Biochemist: The target is a HEPN domain-containing protein from Pseudomonas, with this sequence: MLLRTRSAIDECELHLNDSGAWNTEVESYLTQYILVILCADVQQTVYKLLDARISDSKSKDLGLKSFAYSMGVRCLRSFVKSELSKFLALFGDDVRESFNARLDDRVVTTYNNAVSKRHDVAHNSGVTTTFRELSDIYLSAVTILQAMDASLNRVGAGE

The starting nanobody, numbered sequentially along its chain, is: QVQLVESGGGLVQAGGSLRLSCTASGRYFRALNMAWFRQAPGKERDRVSAIAGAPADTWYHDSVKGRFTISRDNAKNTVYLQMNSLKPEDTAVYYCAASESLSARYEEDYDYWGQGTQVTVSS

Predicted starting complex, target first:
Amino acid sequence: MLLRTRSAIDECELHLNDSGAWNTEVESYLTQYILVILCADVQQTVYKLLDARISDSKSKDLGLKSFAYSMGVRCLRSFVKSELSKFLALFGDDVRESFNARLDDRVVTTYNNAVSKRHDVAHNSGVTTTFRELSDIYLSAVTILQAMDASLNRVGAGE
Amino acid sequence: QVQLVESGGGLVQAGGSLRLSCTASGRYFRALNMAWFRQAPGKERDRVSAIAGAPADTWYHDSVKGRFTISRDNAKNTVYLQMNSLKPEDTAVYYCAASESLSARYEEDYDYWGQGTQVTVSS
Repeated sequence: MLLRTRSAIDECELHLNDSGAWNTEVESYLTQYILVILCADVQQTVYKLLDARISDSKSKDLGLKSFAYSMGVRCLRSFVKSELSKFLALFGDDVRESFNARLDDRVVTTYNNAVSKRHDVAHNSGVTTTFRELSDIYLSAVTILQAMDASLNRVGAGE
Repeated sequence: QVQLVESGGGLVQAGGSLRLSCTASGRYFRALNMAWFRQAPGKERDRVSAIAGAPADTWYHDSVKGRFTISRDNAKNTVYLQMNSLKPEDTAVYYCAASESLSARYEEDYDYWGQGTQVTVSS
């Protein structure tokens, strides 16, 4: 899960080690690149979770399923934890509560900071994320997505 | 690439207990969904228990519910299977398996496999 992000972290880390480019502008550029990949991977994974949940519906109305997917995608303007939680409430308050109960504050803070920093690049506050933080950021994002999947499956679809 | 190494198998009398361990390589263990499979002679390899990466939700095959407990220690990159009240029908080679998929249920959903450890329960 988020395998494109993990591969990019591992490959860029090998490059930084081999080239000795730690603590240079190269490290900063690679870190920014990986944050962009992370955001794209998270978005695609959330869309896959939505599609899978809709496809698990017993309804045979393909038009309604296509509509539900399209509207779900349009509802997701941001991927910070609070917006994912609001989105999950559309499936029911019990789904949102299950999602929130599976997460701790450290994971949420780490995830939100990474997602917000990609959005806030235009603020010119500089990139404060270091390359060495990216593995924990990756694992925090995985935790968010696993919690989202578990909440959707535990309430509406069996294993 | 993840390497899995099982340990803790052996011979035990019926009613006895064993604890299996599986240690994974790499720093992304927390992202892995872990499972134990077993294969008795002449039978297909079946999933015995599973534990998700986060949240650490667990699953048990009906034949082991109440007797087996799966757990994980993310600091040690290790998953455990505590096997209590062992029966002769629990005799099998036990395999540790890992998946990077969000949903893993069947043998083909698991990307990484250990070598297996023999558990023999004498009557």

Structural biologist: All structures and binding changes discussed here are a computational model's predictions rather than observations.

Biochemist: What does the substitution Tyr28Arg do in the binder's CDR1?

Structural biologist: Tyr28 lies against the target's Arg6, Tyr138 and Leu139 and hydrogen-bonds to its Asp10. The mutant is expected to be a much weaker binder, and it has no reliable placement on the target. Losing the ring while bringing a positive charge near Arg6 is a plausible cause.

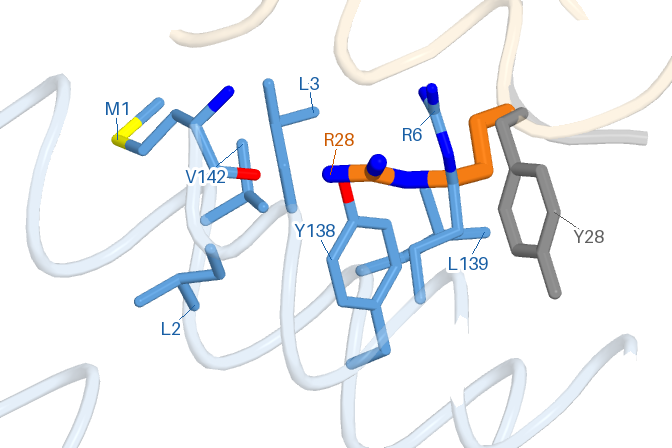
Tyr28Arg laid onto the parent's pose near target Arg6, Tyr138 and Leu139, with the old side chain gray, the new one orange and target residues blue. The close-ups each come from a single predicted structure, whose polar contacts are dashed; only those that persist from model to model count as bonds in the text.

Biochemist: And Tyr28Trp, replacing that same tyrosine?

Structural biologist: Predicted binding is greatly improved. Tryptophan keeps the tyrosine's contacts, including the Asp10 hydrogen bond, and also reaches the target's Ile9 and Ser135. Elsewhere, binder Ala31 meets target Tyr138, binder Leu102 meets target Leu145, and binder Asn33 hydrogen-bonds to target Gln146. The larger ring probably fills this helical surface better while still offering a hydrogen-bond donor. This mutant becomes the parent.

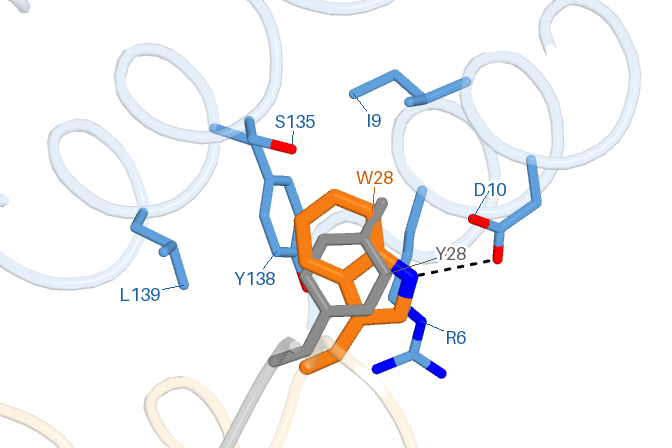
Tyr28Trp among target Arg6, Ile9, Asp10, Ser135, Tyr138 and Leu139.

Biochemist: What about Arg30Ser in CDR1 with Leu102Tyr in CDR3?

Structural biologist: Arg30 rests on the target's Leu139, and Leu102 sits among its Met1, Leu49, Leu145 and Gln146. The pair is predicted to diminish binding. Ser30 only grazes Leu139, while Tyr102 contacts Gln146 and Ala150 but leaves the methionine and leucines. The hydrogen bond from binder Ser103 to target Asp149 also goes. Lost hydrophobic contact at either position could be responsible, and the parent stays.

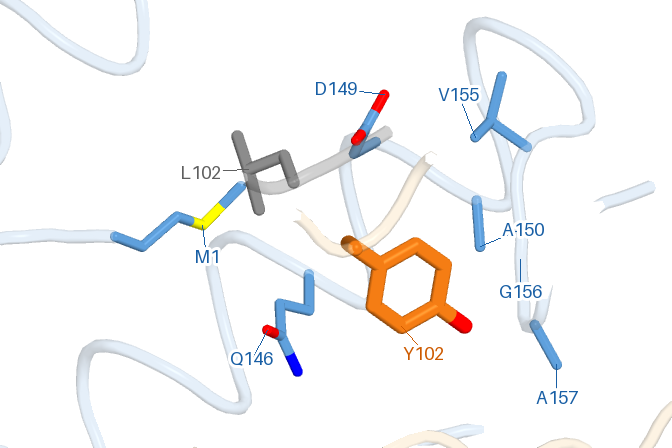
Leu102Tyr with target Met1, Gln146, Asp149 and Ala150.

Biochemist: How does Arg27Val in CDR1 fare?

Structural biologist: Arg27 forms salt bridges with the target's Asp10 and Glu13 and a hydrogen bond with its Ser135. The predicted effect is strongly negative, leaving no trustworthy bound arrangement. Valine is short and uncharged, so it presumably leaves that acidic patch without a partner.

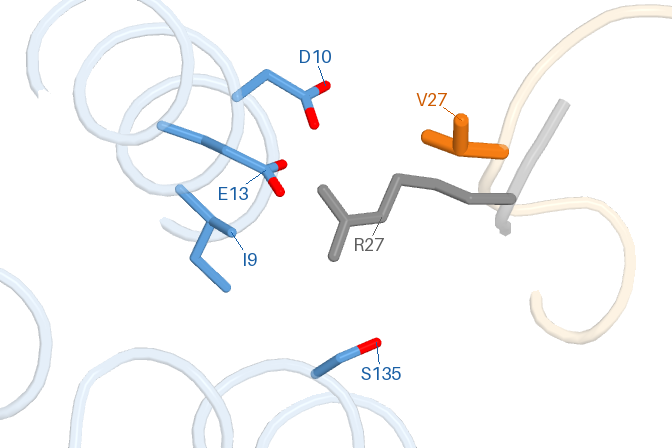
Arg27Val beside target Ile9, Asp10, Glu13 and Ser135.

Biochemist: Suppose Arg30Phe is combined with Pro55Phe in CDR2?

Structural biologist: Arg30 touches target Leu139, and Pro55 lies against target Arg102, Gln146 and Ala147. Predicted binding is essentially unchanged. Both phenylalanines keep those contacts, Phe55 adds target Thr143, and binder Glu100 gains a hydrogen bond to the backbone of target Met1. The rings seem to be accommodated without net benefit, so neither is carried forward.

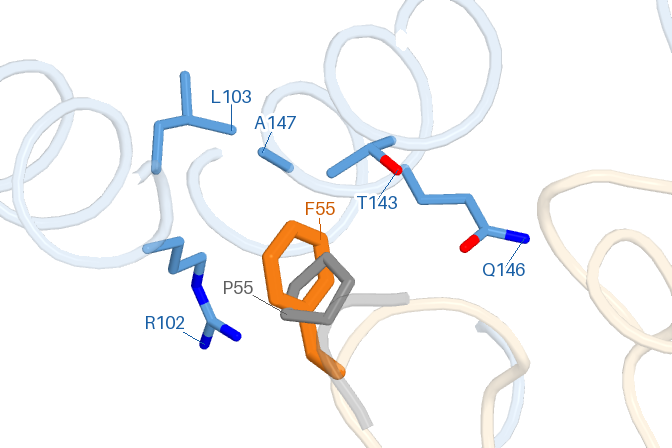
Pro55Phe with target Arg102, Thr143, Gln146 and Ala147.

Biochemist: What happens with Arg27Lys and Trp28Ser together?

Structural biologist: Arg27 pairs with the target's Asp10 and Glu13, while Trp28 spans the neighboring surface from Arg6 to Leu139. This is a far poorer predicted binder, with no dependable pose. Lysine keeps the charge whereas serine discards the whole ring, so I suspect Trp28Ser, though this mutant cannot separate them.

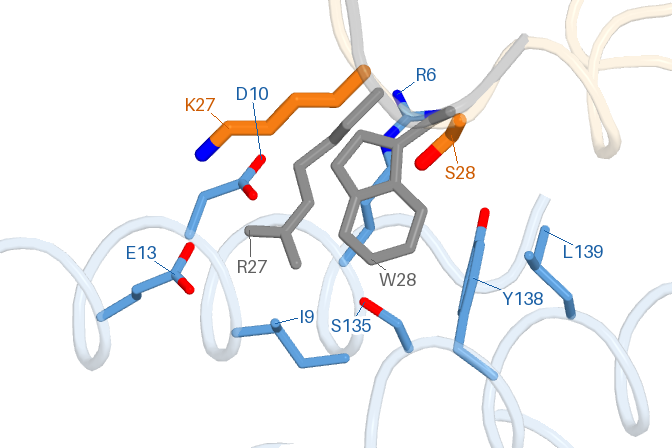
Trp28Ser and Arg27Lys laid onto the parent's pose near target Arg6, Asp10, Glu13 and Tyr138.

Biochemist: And the combination of Ala31Tyr, Gly53His and Asp57Asn?

Structural biologist: Ala31 in CDR1 nestles against target Tyr138 and Val142. In CDR2, Gly53 just brushes target Gln146, and Asp57 forms a salt bridge with target Arg102. Predicted binding is sharply reduced, and the complex cannot be modelled with confidence. Rings replacing such small residues may crowd the helix, and asparagine lacks the charge for the salt bridge. Any of these could matter.

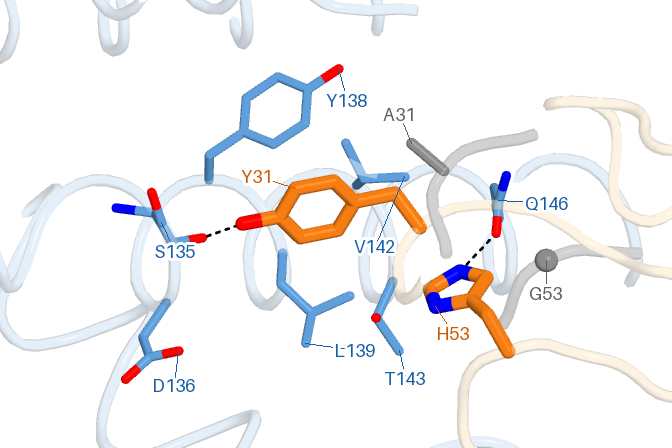
Ala31Tyr and Gly53His facing target Tyr138, Val142 and Gln146.

Biochemist: What does Glu100Leu do in CDR3?

Structural biologist: Glu100 makes a backbone-to-backbone hydrogen bond with the target's Met1, contacts its Leu3 and forms a salt bridge with its Arg6. The mutant is expected to be a much weaker binder, and its position on the target is uncertain. Leucine may give up the attraction to Arg6 without offering a suitable interaction in exchange.

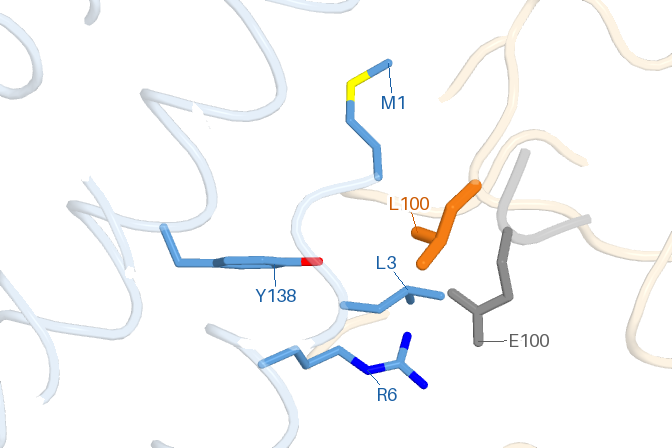
Glu100Leu near target Met1, Leu3, Arg6 and Tyr138.

Biochemist: What about Ala52Thr in CDR2?

Structural biologist: Ala52 has no lasting contact with the target. The predicted effect is about neutral. Threonine makes no lasting contact either, which probably explains the result, although the hydrogen bond between binder Ser103 and target Asp149 drops out. The parent keeps alanine.

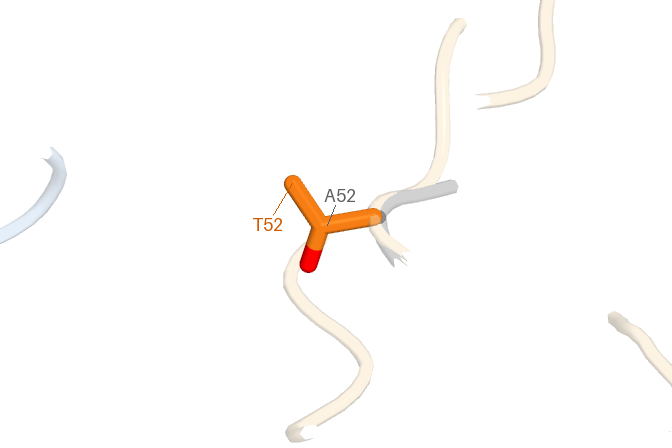
Ala52Thr, with no target residue close enough to be drawn.

Biochemist: How do Trp28Phe and Pro55Phe behave as a pair?

Structural biologist: Trp28 covers its patch around target Ile9 and Tyr138 and hydrogen-bonds to Asp10, while Pro55 meets target Arg102, Gln146 and Ala147. The pair is predicted to diminish binding markedly. Phe55 again adds Thr143, but Phe28 loses Ile9 and Asp10. Binder Asn33 and Ser103 also lose their hydrogen bonds to the target. Since Pro55Phe was tolerated alongside Arg30Phe, the likelier cause is Phe28, whose smaller ring has no hydrogen-bond donor.

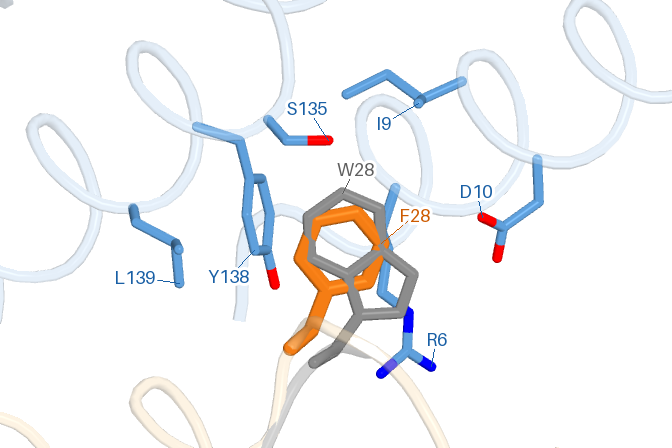
Trp28Phe among target Arg6, Ile9, Asp10, Ser135, Tyr138 and Leu139.

Biochemist: And Arg27Tyr?

Structural biologist: That replaces the arginine bridging target Asp10 and Glu13 and bonding to Ser135. The mutant is a much poorer predicted binder. Tyrosine retains only a glancing contact with Ser135. Taken with valine, this suggests that size and a hydroxyl cannot stand in for positive charge.

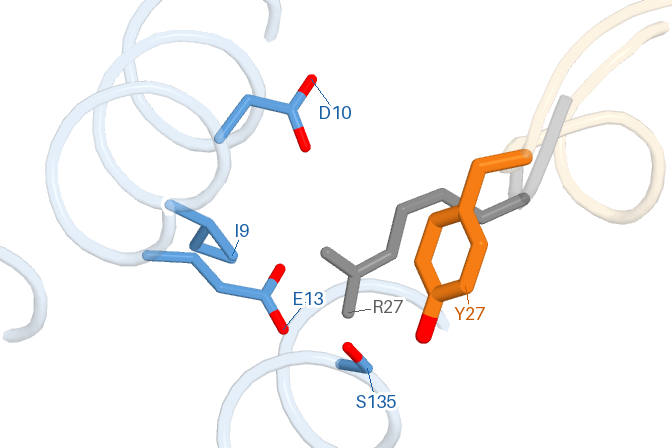
Arg27Tyr beside target Asp10, Glu13 and Ser135.

Biochemist: What is predicted for Trp28Gln?

Structural biologist: Trp28 supplies both broad contact with the target's helices and the hydrogen bond to its Asp10. Predicted binding falls steeply, and no convincing pose emerges. Glutamine can donate a hydrogen bond but has no broad, flat face, so this site appears to need the ring as well. The tryptophan stays.

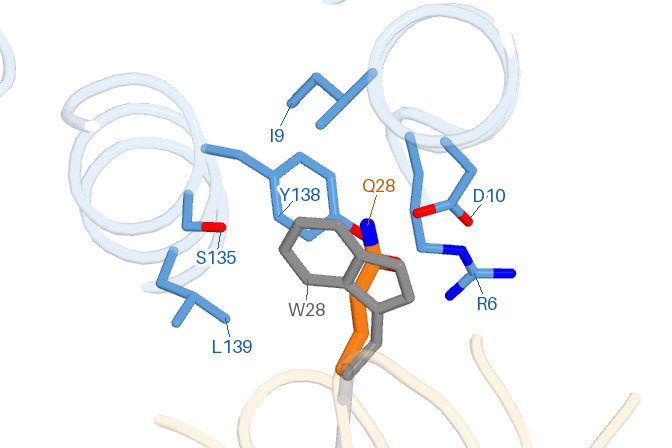
Trp28Gln laid onto the parent's pose near target Arg6, Asp10, Tyr138 and Leu139.

Biochemist: What about Gly53Ser and Ala56Phe in CDR2, together with Glu100Phe?

Structural biologist: Gly53 skims target Gln146, Ala56 has no persistent contact, and Glu100 engages target Met1, Leu3 and Arg6. This mutant is expected to be a stronger binder and becomes the parent. Ser53 lightly touches target Val142 and Gln146, and Phe56 makes no stable contact. Phe100 keeps the Met1 backbone bond and lies against Arg6, giving up the salt bridge and Leu3. Binder Ala54 loses its backbone hydrogen bond to Gln146, and binder Leu102 leaves target Leu145.

An aromatic ring can interact favorably with arginine in a way leucine cannot, which might explain the contrast with Glu100Leu. Still, no single substitution can take the credit.

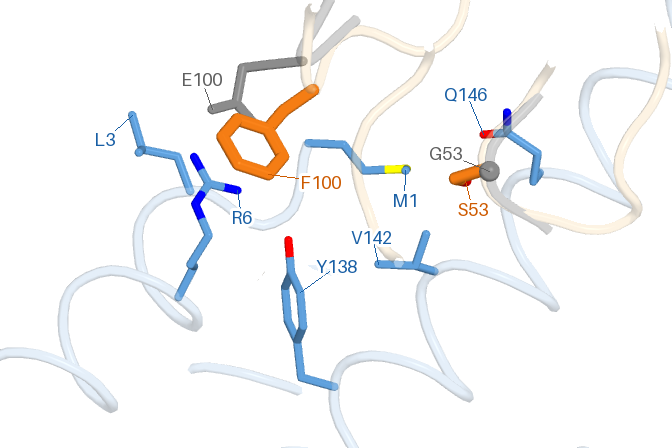
Glu100Phe and Gly53Ser with target Met1, Arg6, Val142 and Gln146.

Biochemist: And Ala104Pro with Tyr106Arg in CDR3?

Structural biologist: Neither original residue is in sustained contact with the target. The pair is predicted to boost binding, so both substitutions join the parent. The new residues make no sustained contact either, though binder Ala54 regains its bond to target Gln146. The contacts do not really explain the gain, but proline might stiffen the loop.

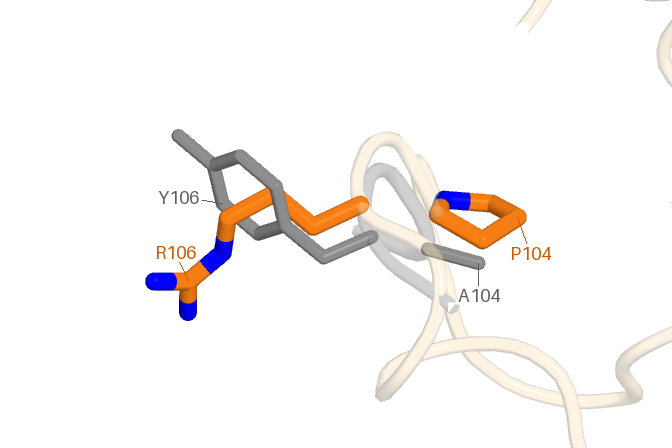
Ala104Pro and Tyr106Arg, with no target residue near enough to be drawn.

Biochemist: What does Arg27Lys do by itself?

Structural biologist: In this parent, Arg27 forms salt bridges with target Asp10 and Glu13. Predicted binding is about the same. Lysine preserves those bridges, suggesting that a long, positive side chain is what counts. That also points to Trp28Ser as the problem in the earlier pairing, although the parent was different. Arginine is retained.

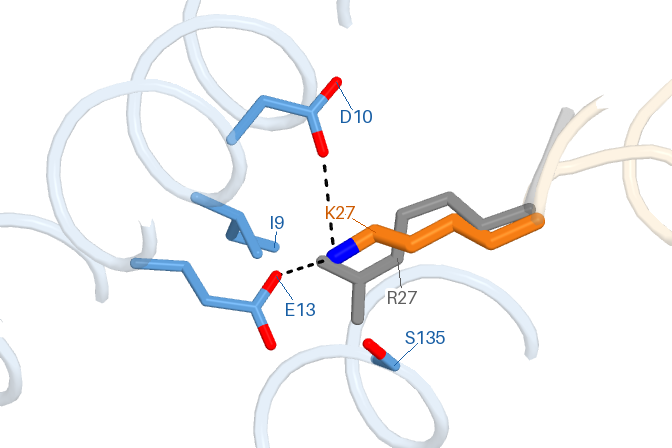
Arg27Lys beside target Asp10 and Glu13.

Biochemist: How about Arg27Asn, Ala54Met and Ser103Thr together?

Structural biologist: Arg27 holds the target's acidic pair, Ala54 touches its Thr143 and bonds through the backbone to Gln146, and Ser103 hydrogen-bonds to its Asp149. The predicted effect is strongly negative. Asn27 hardly reaches Asp10 and Glu13, Met54 keeps Thr143 but loses the backbone bond, and Thr103 still bonds to Asp149. Binder Pro55 leaves target Arg102, while binder Leu102 regains target Leu145. The missing charge at position 27 fits the valine and tyrosine results, though the other substitutions may contribute. The parent stays.

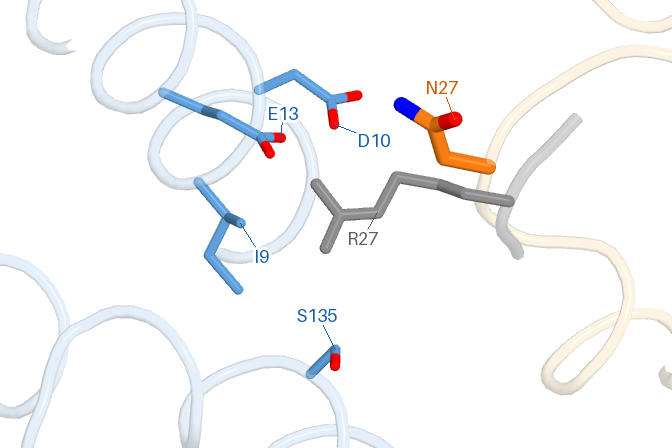
Arg27Asn near target Ile9, Asp10, Glu13 and Ser135.

Biochemist: And Ala52Thr on the present parent?

Structural biologist: Ala52 still makes no lasting target contact. This time predicted binding is improved, and the substitution is kept. Thr52 now touches Ala157 in the target's C-terminal loop, although binder Ala54 loses its bond to Gln146. The intervening substitutions may have repositioned CDR2 enough for threonine to reach, so a neutral result on one parent need not hold on another.

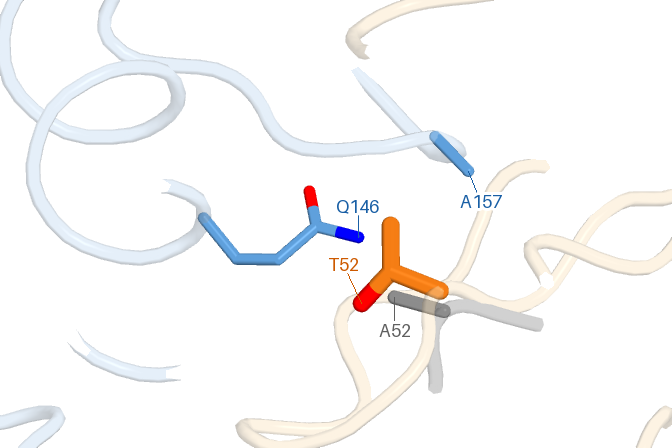
Ala52Thr with target Gln146 and Ala157.

Biochemist: Which design comes out best overall?

Structural biologist: That last mutant, which carries Tyr28Trp, Ala52Thr, Gly53Ser, Ala56Phe, Glu100Phe, Ala104Pro and Tyr106Arg. It is a far better predicted binder than the starting nanobody, with a confidently modelled interface. Its sequence is: QVQLVESGGGLVQAGGSLRLSCTASGRWFRALNMAWFRQAPGKERDRVSAITSAPFDTWYHDSVKGRFTISRDNAKNTVYLQMNSLKPEDTAVYYCAASFSLSPRREEDYDYWGQGTQVTVSS

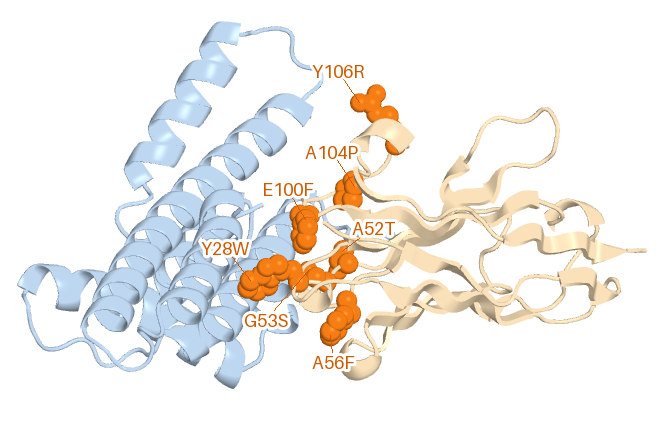
The whole final complex, with the target pale blue, the binder pale orange and side chains that differ from the start as orange spheres.

Biochemist: So what does this target want from a binder?

Structural biologist: The predictions speak most clearly about CDR1. They favor arginine or lysine at position 27, facing target Asp10 and Glu13, and tryptophan at 28, covering target Arg6, Ile9 and Tyr138 while bonding to Asp10.

In CDR3, the favored design sets Phe100 against target Arg6, with its backbone bonded to Met1. Binder Leu102 meets target Met1 and Leu49, and binder Ser103 bonds to target Asp149. Binder Asn33 and Ser53 hydrogen-bond to target Gln146, binder Asp57 pairs with target Arg102, and binder Thr52 and Trp59 contact the target's C-terminal loop. Most of these roles were not tested in isolation.

The predictions disfavor an uncharged residue at binder position 27, a smaller or nonaromatic one at 28, and leucine at 100. More tentatively, because these changes came in combinations, they argue against bulk at 31 and 53, serine at 30, tyrosine at 102 and losing the charge at 57.